An aspartate on a helix near the N-terminus marks this site on an HD domain-containing protein from Streptomyces. Glutamates lie to one side of it, and a tyrosine and an alanine to the other, so a single helix offers both negative charge and a surface for packing.

The target, which may be one domain of the full protein, had this sequence: MELRSAEELMDLLYACPPDARAHALRTAALLRRRHPADKELQVAGLVHGIGRLLRPGGVDGAADPAADAVRALLGERVSRLLRQHAAPADGRLSEEDALSLRQAAEEARAAGFDAGVLEDWRTVLELVAAGNYRLRTVD

The starting design was a 69-residue minibinder: MDEKKRALRLALLEIFRRAGRGSRPRRVRLFELIDRGDFPRFLEALIEFLSENSDNFEEDIEAIRRIIA

The two are predicted to dock like this:
């Protein structure tokens, strides 16, 4: 499924089970605290778990369906982050931002704090999508 | 993840893509009914949603029934 709009992505996030949504919100919130200017990284944290919904029958290696689903809407960097944070230890995953994403996702799994609601992220999703569109339409 | 519920969530997303409409509270309620496994109420709510947005939705409902069955 290739996402066409921020509204469609919001629906996909609402389609995730409640525990997965809470985990996504916590991951994004941790990344916002640590990297407040990096909206792409924060959004990667928000969407990193959608692959489990998209992959038929499988739970392992879920990052590729997520990366494919978001590439056109959110750009190549967000897509790369999703692929790399899930990558096994082949020695190529050690980019700082992908490591930051993985660490935030792991911490969010153990966390119990209230990270708010998905609607709070709509504007950030739209900002990242709009920035991606402008990059694709070179002056 | 329950494969039936997963299939229903994906099918519902495709319906929203085709219908393209409805209020967010209605869409969220449909996902909540899938989450609870209340498939009879899910079907009733989906029929109401589609009847407000489309003149012809019988194929969509039949596809959903096949997933539930």
């Amino acid at each position: 499924m290739e996402l066409r709009s921020a509204e469609e992505l919001m629906d996909l996030l609402y389609a995730c089970p409640p525990d997965a949504r809470a985990h996504a919100l916590r991951t994004a919130a941790l990344l916002r605290r640590r990297h407040p200017a990096d909206k792409e990284l924060q959004v990667a944290g928000l969407v990193h778990g959608i692959g489990r919904l998209l992959r038929p029958g499988g739970v392992d290696g879920a990052a590729d369906p997520a990366a494919d689903a978001v590439r056109a809407l959110l750009g190549e960097r967000v897509s790369r982050l999703l692929r790399q944070h899930a990558a096994p230890a082949d020695g190529r995953l050690s980019e700082e931002d992908a490591l930051s994403l993985r660490q935030a996702a792991e911490e969010a799994r153990a966390a119990g704090f209230d990270a708010g609601v998905l609607e709070d992220w709509r504007t950030v999703l739209e900002l990242v999508a709009a920035g991606n569109y402008r990059l694709r339409t070179v002056d | 993840m329950d494969e039936k519920k997963r299939a229903l969530r994906l099918a519902l997303l495709e319906i929203f893509r085709r219908a393209g409409r409805g209020s967010r509270p209605r869409r969220v309620r449909l996902f909540e009914l899938i989450d609870r496994g209340d498939f009879p109420r899910f079907l009733e709510a989906l029929i109401e949603f589609l009847s407000e947005n489309s003149d012809n939705f019988e194929e969509d409902i039949e596809a959903i029934r096949r997933i539930i069955a």

All structures and changes in binding described here were predicted by computer, and none was measured experimentally.

In the starting model, the binder's first helix placed R6 against target L53 and P56, R9 against A15 and L53, and L13 against L12 and that aspartate, D11. Binder R17 formed a salt bridge with target E8. From the second helix, R24 and R27 paired with acidic target residues, while V28 and F31 leaned on target Y14. Each round made one mutation in the template, meaning the best binder design up to that point.

Round 1 tested R9K in the first helix, where the arginine hydrogen-bonded to the backbone of target A15 and lay against A15 and L53. The mutation was predicted to boost binding greatly, and it entered the template. Lysine kept the same contacts, while binder R27 gained packing against target E7, and F31 against D11. The slimmer side chain may have let the second helix settle more closely, although the contacts at position 9 did not themselves explain the gain.

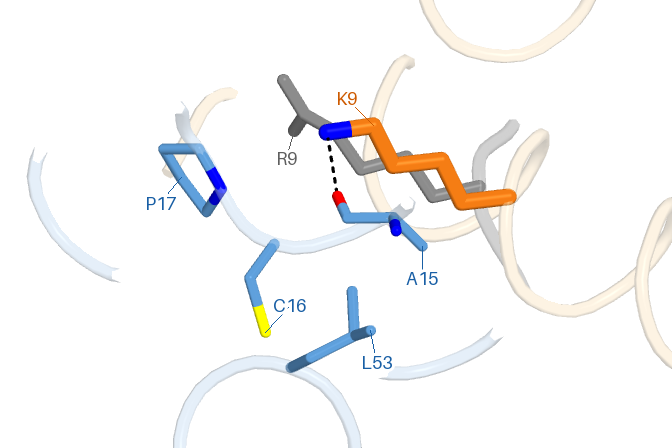
R9K is shown near target A15, C16, P17 and L53, with the old side chain in gray, the new one in orange and target residues in blue. Here and below, any dashes link polar atoms that lie close in one sampled model; the text goes by what most predictions agree on, which may be fewer bonds.

In round 2, F31L replaced a second-helix ring that rested on target D11, Y14 and A15. Predicted binding hardly moved, and the template was retained. Leucine still covered Y14 and A15, though not D11, which suggested that an aliphatic side chain could serve this patch about as well as an aromatic one.

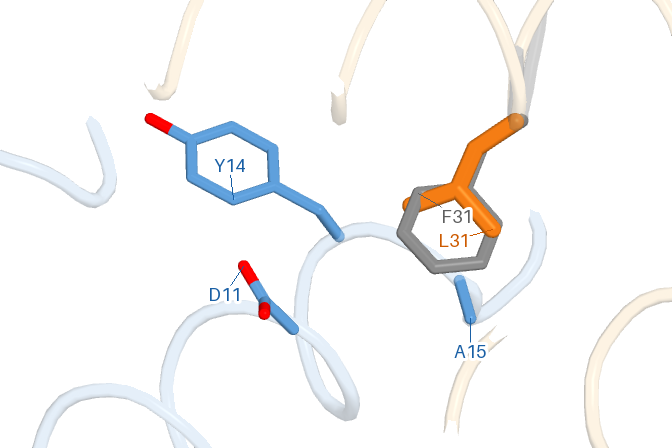
F31L is shown with target D11, Y14 and A15.

Round 3 exchanged the same phenylalanine, with its contacts to target D11, Y14 and A15, through F31K. This was predicted to diminish binding sharply, so F31 stayed. Lysine reached the same residues and even added a salt bridge to D11, but binder R24 lost its packing against Y14. Stripping water from a charged group on a largely nonpolar patch probably cost more than the salt bridge returned.

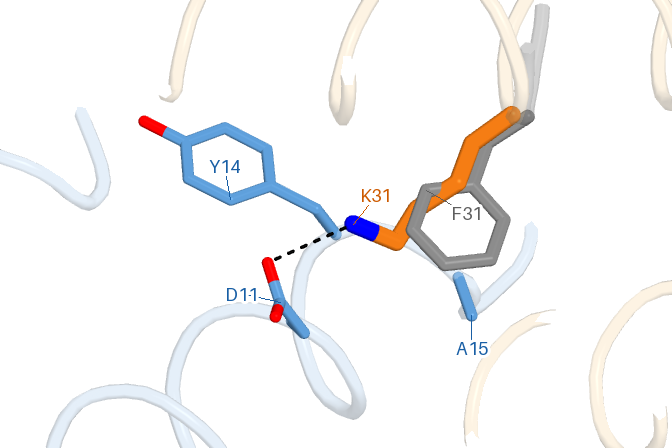
F31K appears beside target D11, Y14 and A15.

Round 4 brought R6W to the first helix. The arginine donated a hydrogen bond to the backbone of target L53 and lay along L53 and P56. Binding was predicted to diminish greatly, and the mutation was dropped. Tryptophan leaned on target R52 and L53 without making the hydrogen bond, and binder M1 came away from L53. A broad ring apparently could not replace a well-placed polar tip.

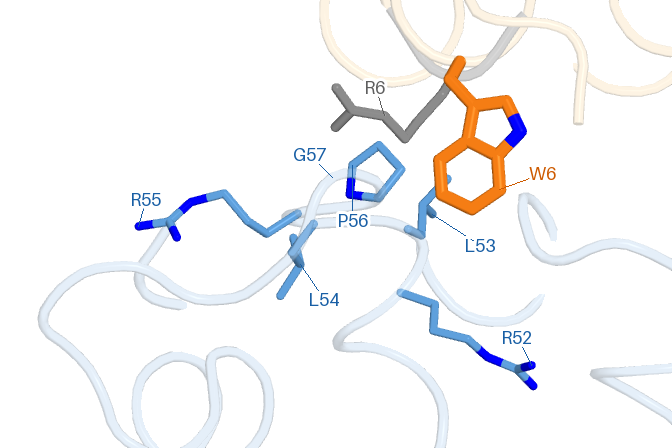
R6W is drawn against the target stretch from R52 to G57.

The mutation in round 5 was K9Y, at the lysine that bonded to the backbone of target A15 and touched A15 and L53. The prediction was for much diminished binding, and K9 remained. Tyrosine preserved the packing but lost the hydrogen bond, and the bond from binder R6 to L53 disappeared too. Arginine and lysine had both reached the A15 backbone, so a flexible donor seemed to suit this position better than a rigid ring.

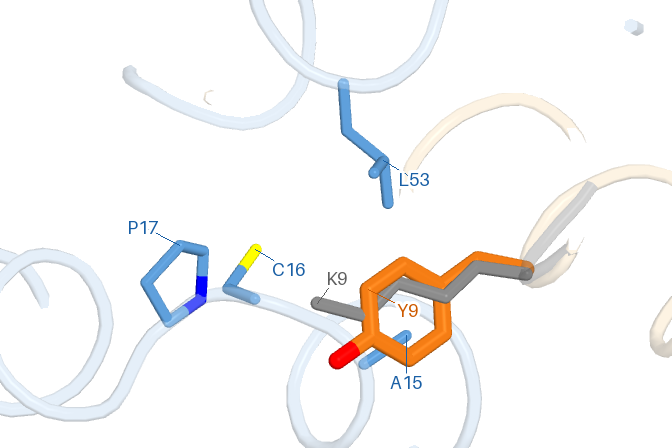
K9Y is shown among target A15, C16, P17 and L53.

Round 6 tried E3M near the start of the first helix, where the glutamate had a hydrogen bond to the backbone of target G57. Predicted binding stayed level, leaving the template as it was. Methionine only grazed target P56, while binder R24 gained a hydrogen bond to Y14. Either the G57 bond mattered little or the new one offset its loss.

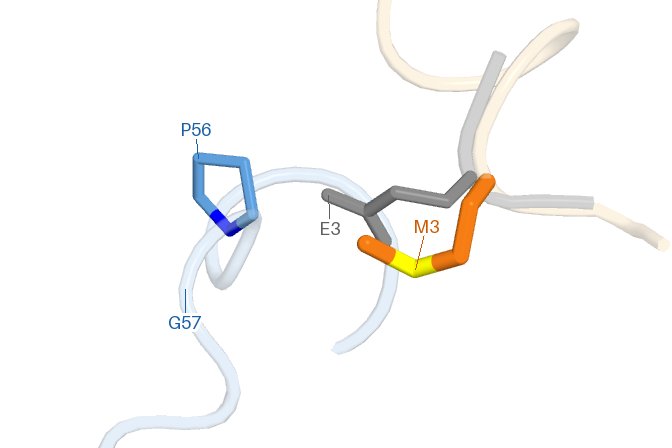
E3M appears with target P56 and G57.

In round 7, R21P altered the loop between the first two helices. The arginine lay against target E7 and E8, bonded to the E7 backbone and formed a salt bridge with D11. The mutation was predicted to leave binding essentially unchanged and was not kept. Proline made no lasting contact with the target, implying that this well-connected arginine contributed less than its contacts suggested.

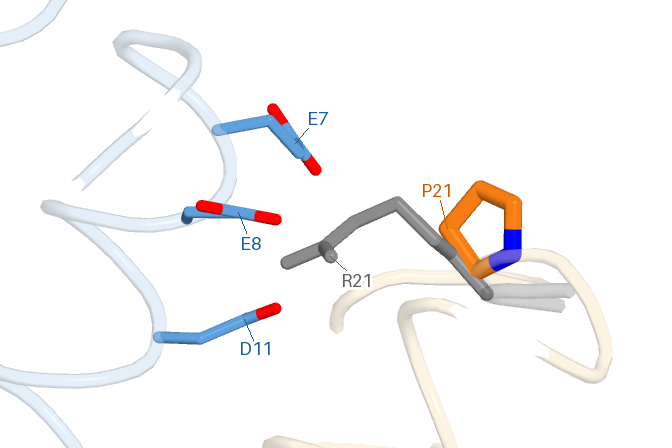
R21P is drawn near target E7, E8 and D11.

Round 8 applied R6M to the arginine that bonded to the backbone of target L53 and touched L53 and P56. It was predicted to diminish binding severely, and the template kept R6. Methionine held on to both packing partners, and binder L10 gained contact with P56, but the hydrogen bond was gone. Because methionine resembles arginine's flexible stalk without its charged head, the result pointed to that head as the important part.

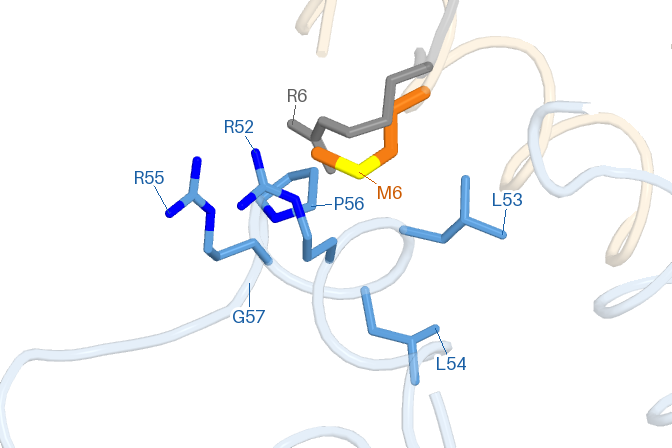
R6M is shown alongside target residues R52 to G57, including L53 and P56.

With R6I, round 9 put a branched side chain in place of that same arginine on target L53 and P56. Predicted binding diminished steeply, and the mutation was discarded. Isoleucine touched both residues but could not bond to the backbone. Elsewhere, binder M1 and K9 lost contact with L53, and F31 with Y14. The missing hydrogen bond was common to tryptophan, methionine and isoleucine, making it a likely cause, along with the lost positive charge.

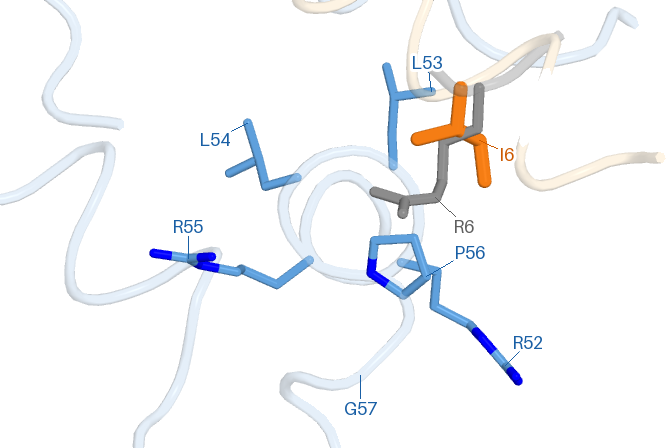
R6I appears beside the target segment from R52 to G57.

Round 10 made R27K in the second helix, where the arginine pressed against target E7 and D11 and formed salt bridges with both. This was predicted to boost binding, and it joined R9K in the template. Lysine kept the salt bridges but packed only against D11. Binder R21 gave up its bonds to E7 and D11, and L13 its contact with target M1. A compact charge may have fitted between the carboxylates more comfortably, but no new contact accounted for the gain.

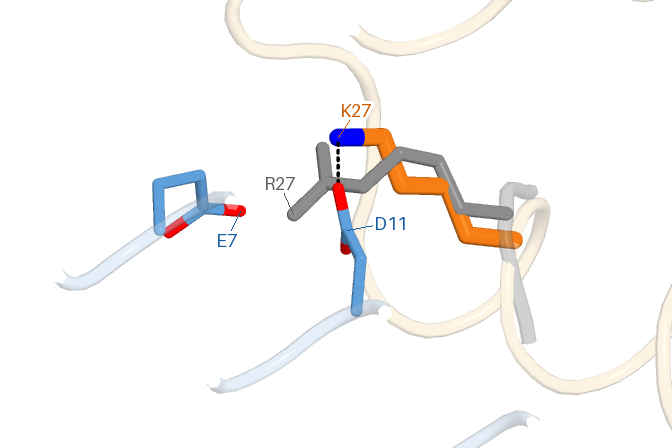
R27K is shown with target E7 and D11.

Round 11 moved to the third helix with P40Q, at a proline that had no consistent contact with the target. No appreciable change in binding was predicted, and P40 stayed. Glutamine also stood clear of the target, the likely reason for the neutral result. Binder E3 lost its bond to target G57 at no evident cost.

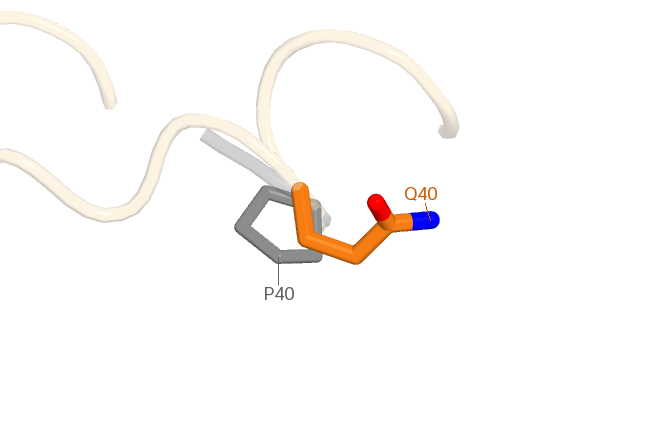
P40Q is shown with no target residue close enough to draw.

In round 12, R21K revisited the loop arginine, which by now had no stable hold on the target. Predicted binding was much the same, so the template stood. Lysine found no partner either, and the bond from binder E3 to target G57 again lapsed. Swapping arginine for lysine evidently carried no general advantage.

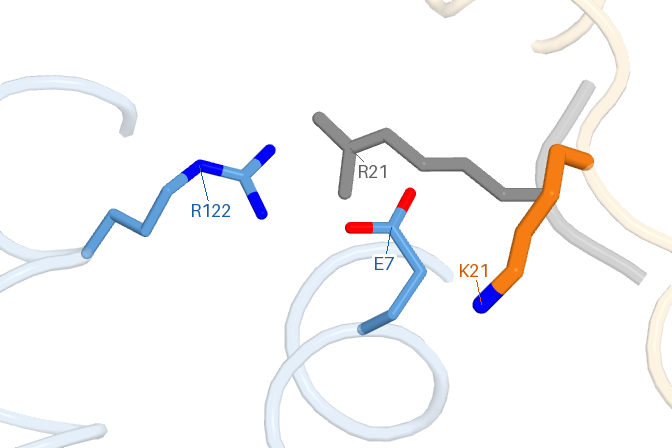
R21K is drawn near target E7 and R122.

Round 13 removed the charge from that unengaged arginine through R21Q. The mutation was predicted neither to boost nor to diminish binding and was set aside. Glutamine merely brushed target E7. With proline, lysine and glutamine all tolerated, position 21 appeared peripheral.

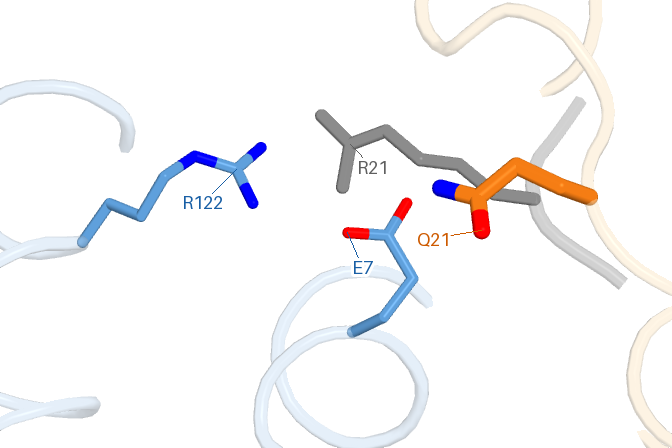
R21Q appears with target E7 and R122.

Round 14 tested F16Y, adding a hydroxyl to a first-helix ring that rested against target D11. Binding held steady in the prediction, and F16 was retained. Tyrosine made the same contact and no new hydrogen bond to the target, so the hydroxyl seemed to add nothing.

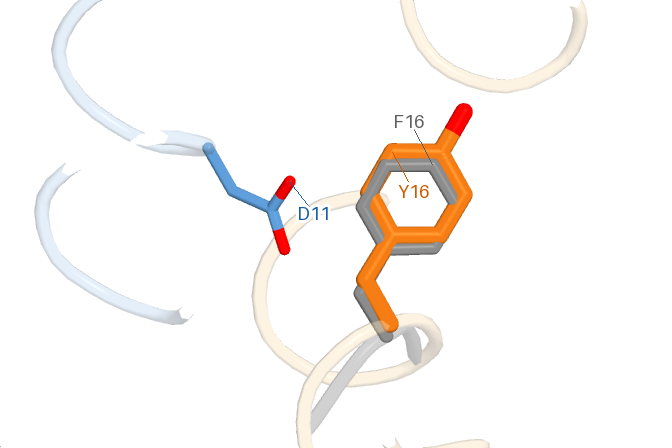
F16Y is shown next to target D11.

In round 15, L13F enlarged a first-helix leucine seated on target D11, L12 and A15. The predicted effect on binding was negligible, and the template kept leucine. Phenylalanine spread over target M1, L3, E8, D11 and L12 but left A15, while binder R17 lost its packing against target R4. The gains and losses may have cancelled.

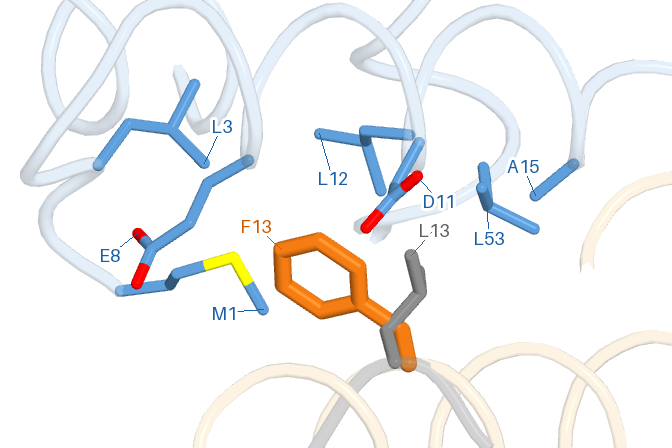
L13F is drawn among target M1, L3, E8, D11, L12, A15 and L53.

Round 16 introduced V28N in the second helix, where the valine leaned on target Y14. A boost in binding was predicted, and the mutation was carried into the template. Asparagine also lay against Y14, and binder R24 gained packing against D11. A small polar side chain may have suited this spot beside the tyrosine, or removing valine's branch may have let R24 shift. No new hydrogen bond to the target explained the result.

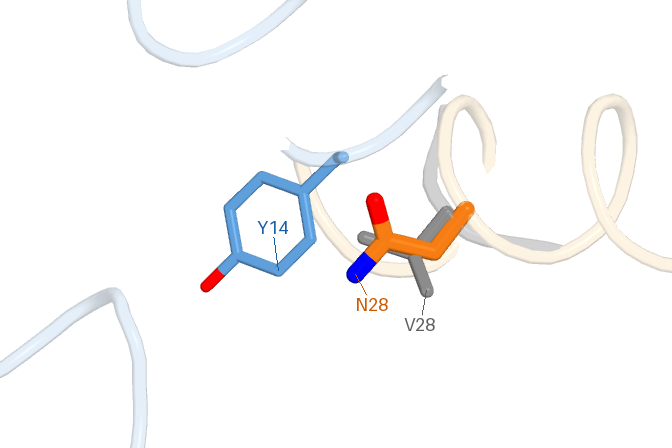
V28N appears beside target Y14.

Round 17 reversed a charge with E3K, at a glutamate that now only skimmed target P56. Predicted binding remained about where it had been, and E3 was kept. Lysine formed no persistent contact, which, together with E3M, suggested that this position lay outside the working interface.

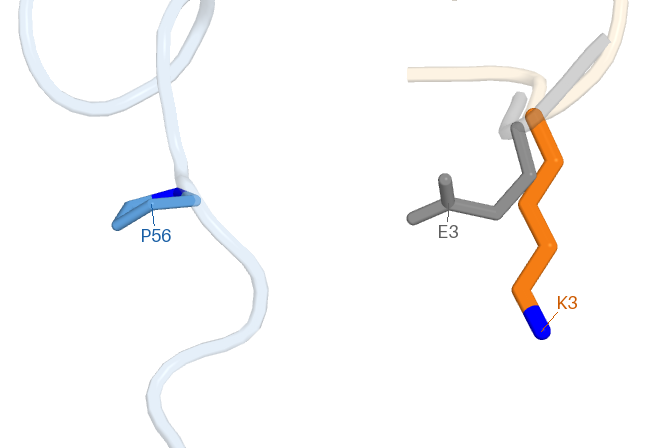
E3K is shown near target P56.

The best design carried R9K, R27K and V28N. Together these were predicted to boost binding far above that of the starting design, and the interface was modelled with confidence.

Its sequence was: MDEKKRALKLALLEIFRRAGRGSRPRKNRLFELIDRGDFPRFLEALIEFLSENSDNFEEDIEAIRRIIA

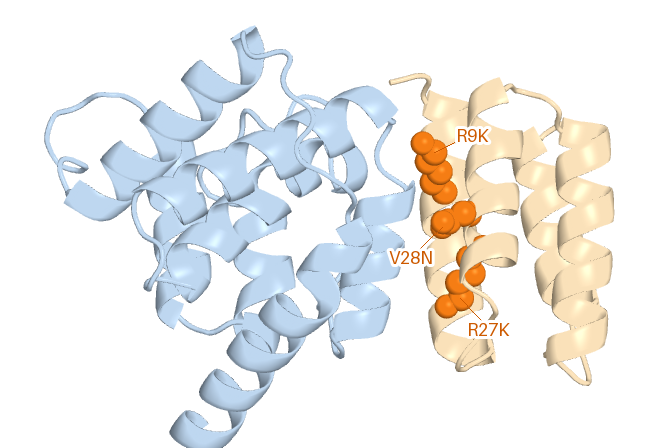
The final complex is shown with the target in pale blue, the binder in pale orange and the side chains changed by R9K, R27K and V28N as orange spheres.

The predictions favored a binder that reached the target's backbone with long, flexible, positively charged side chains: arginine at position 6 for target L53, and lysine at position 9 for target A15. Facing the acidic patch of target E7, E8 and D11, the preferred design offered salt bridges from R17, R24 and K27. Lysine did better than arginine at position 27, while R17 and R24 were never varied.

For packing, the predictions favored leucine or phenylalanine at binder positions 13 and 31, and asparagine over valine at position 28 beside target Y14. Binder positions 3, 21 and 40 tolerated the mutations tried, and position 16 accepted tyrosine. The choices to avoid were hydrophobic replacements for R6, tyrosine at position 9 and lysine at position 31, each of which was predicted to diminish binding greatly even though it still touched the target.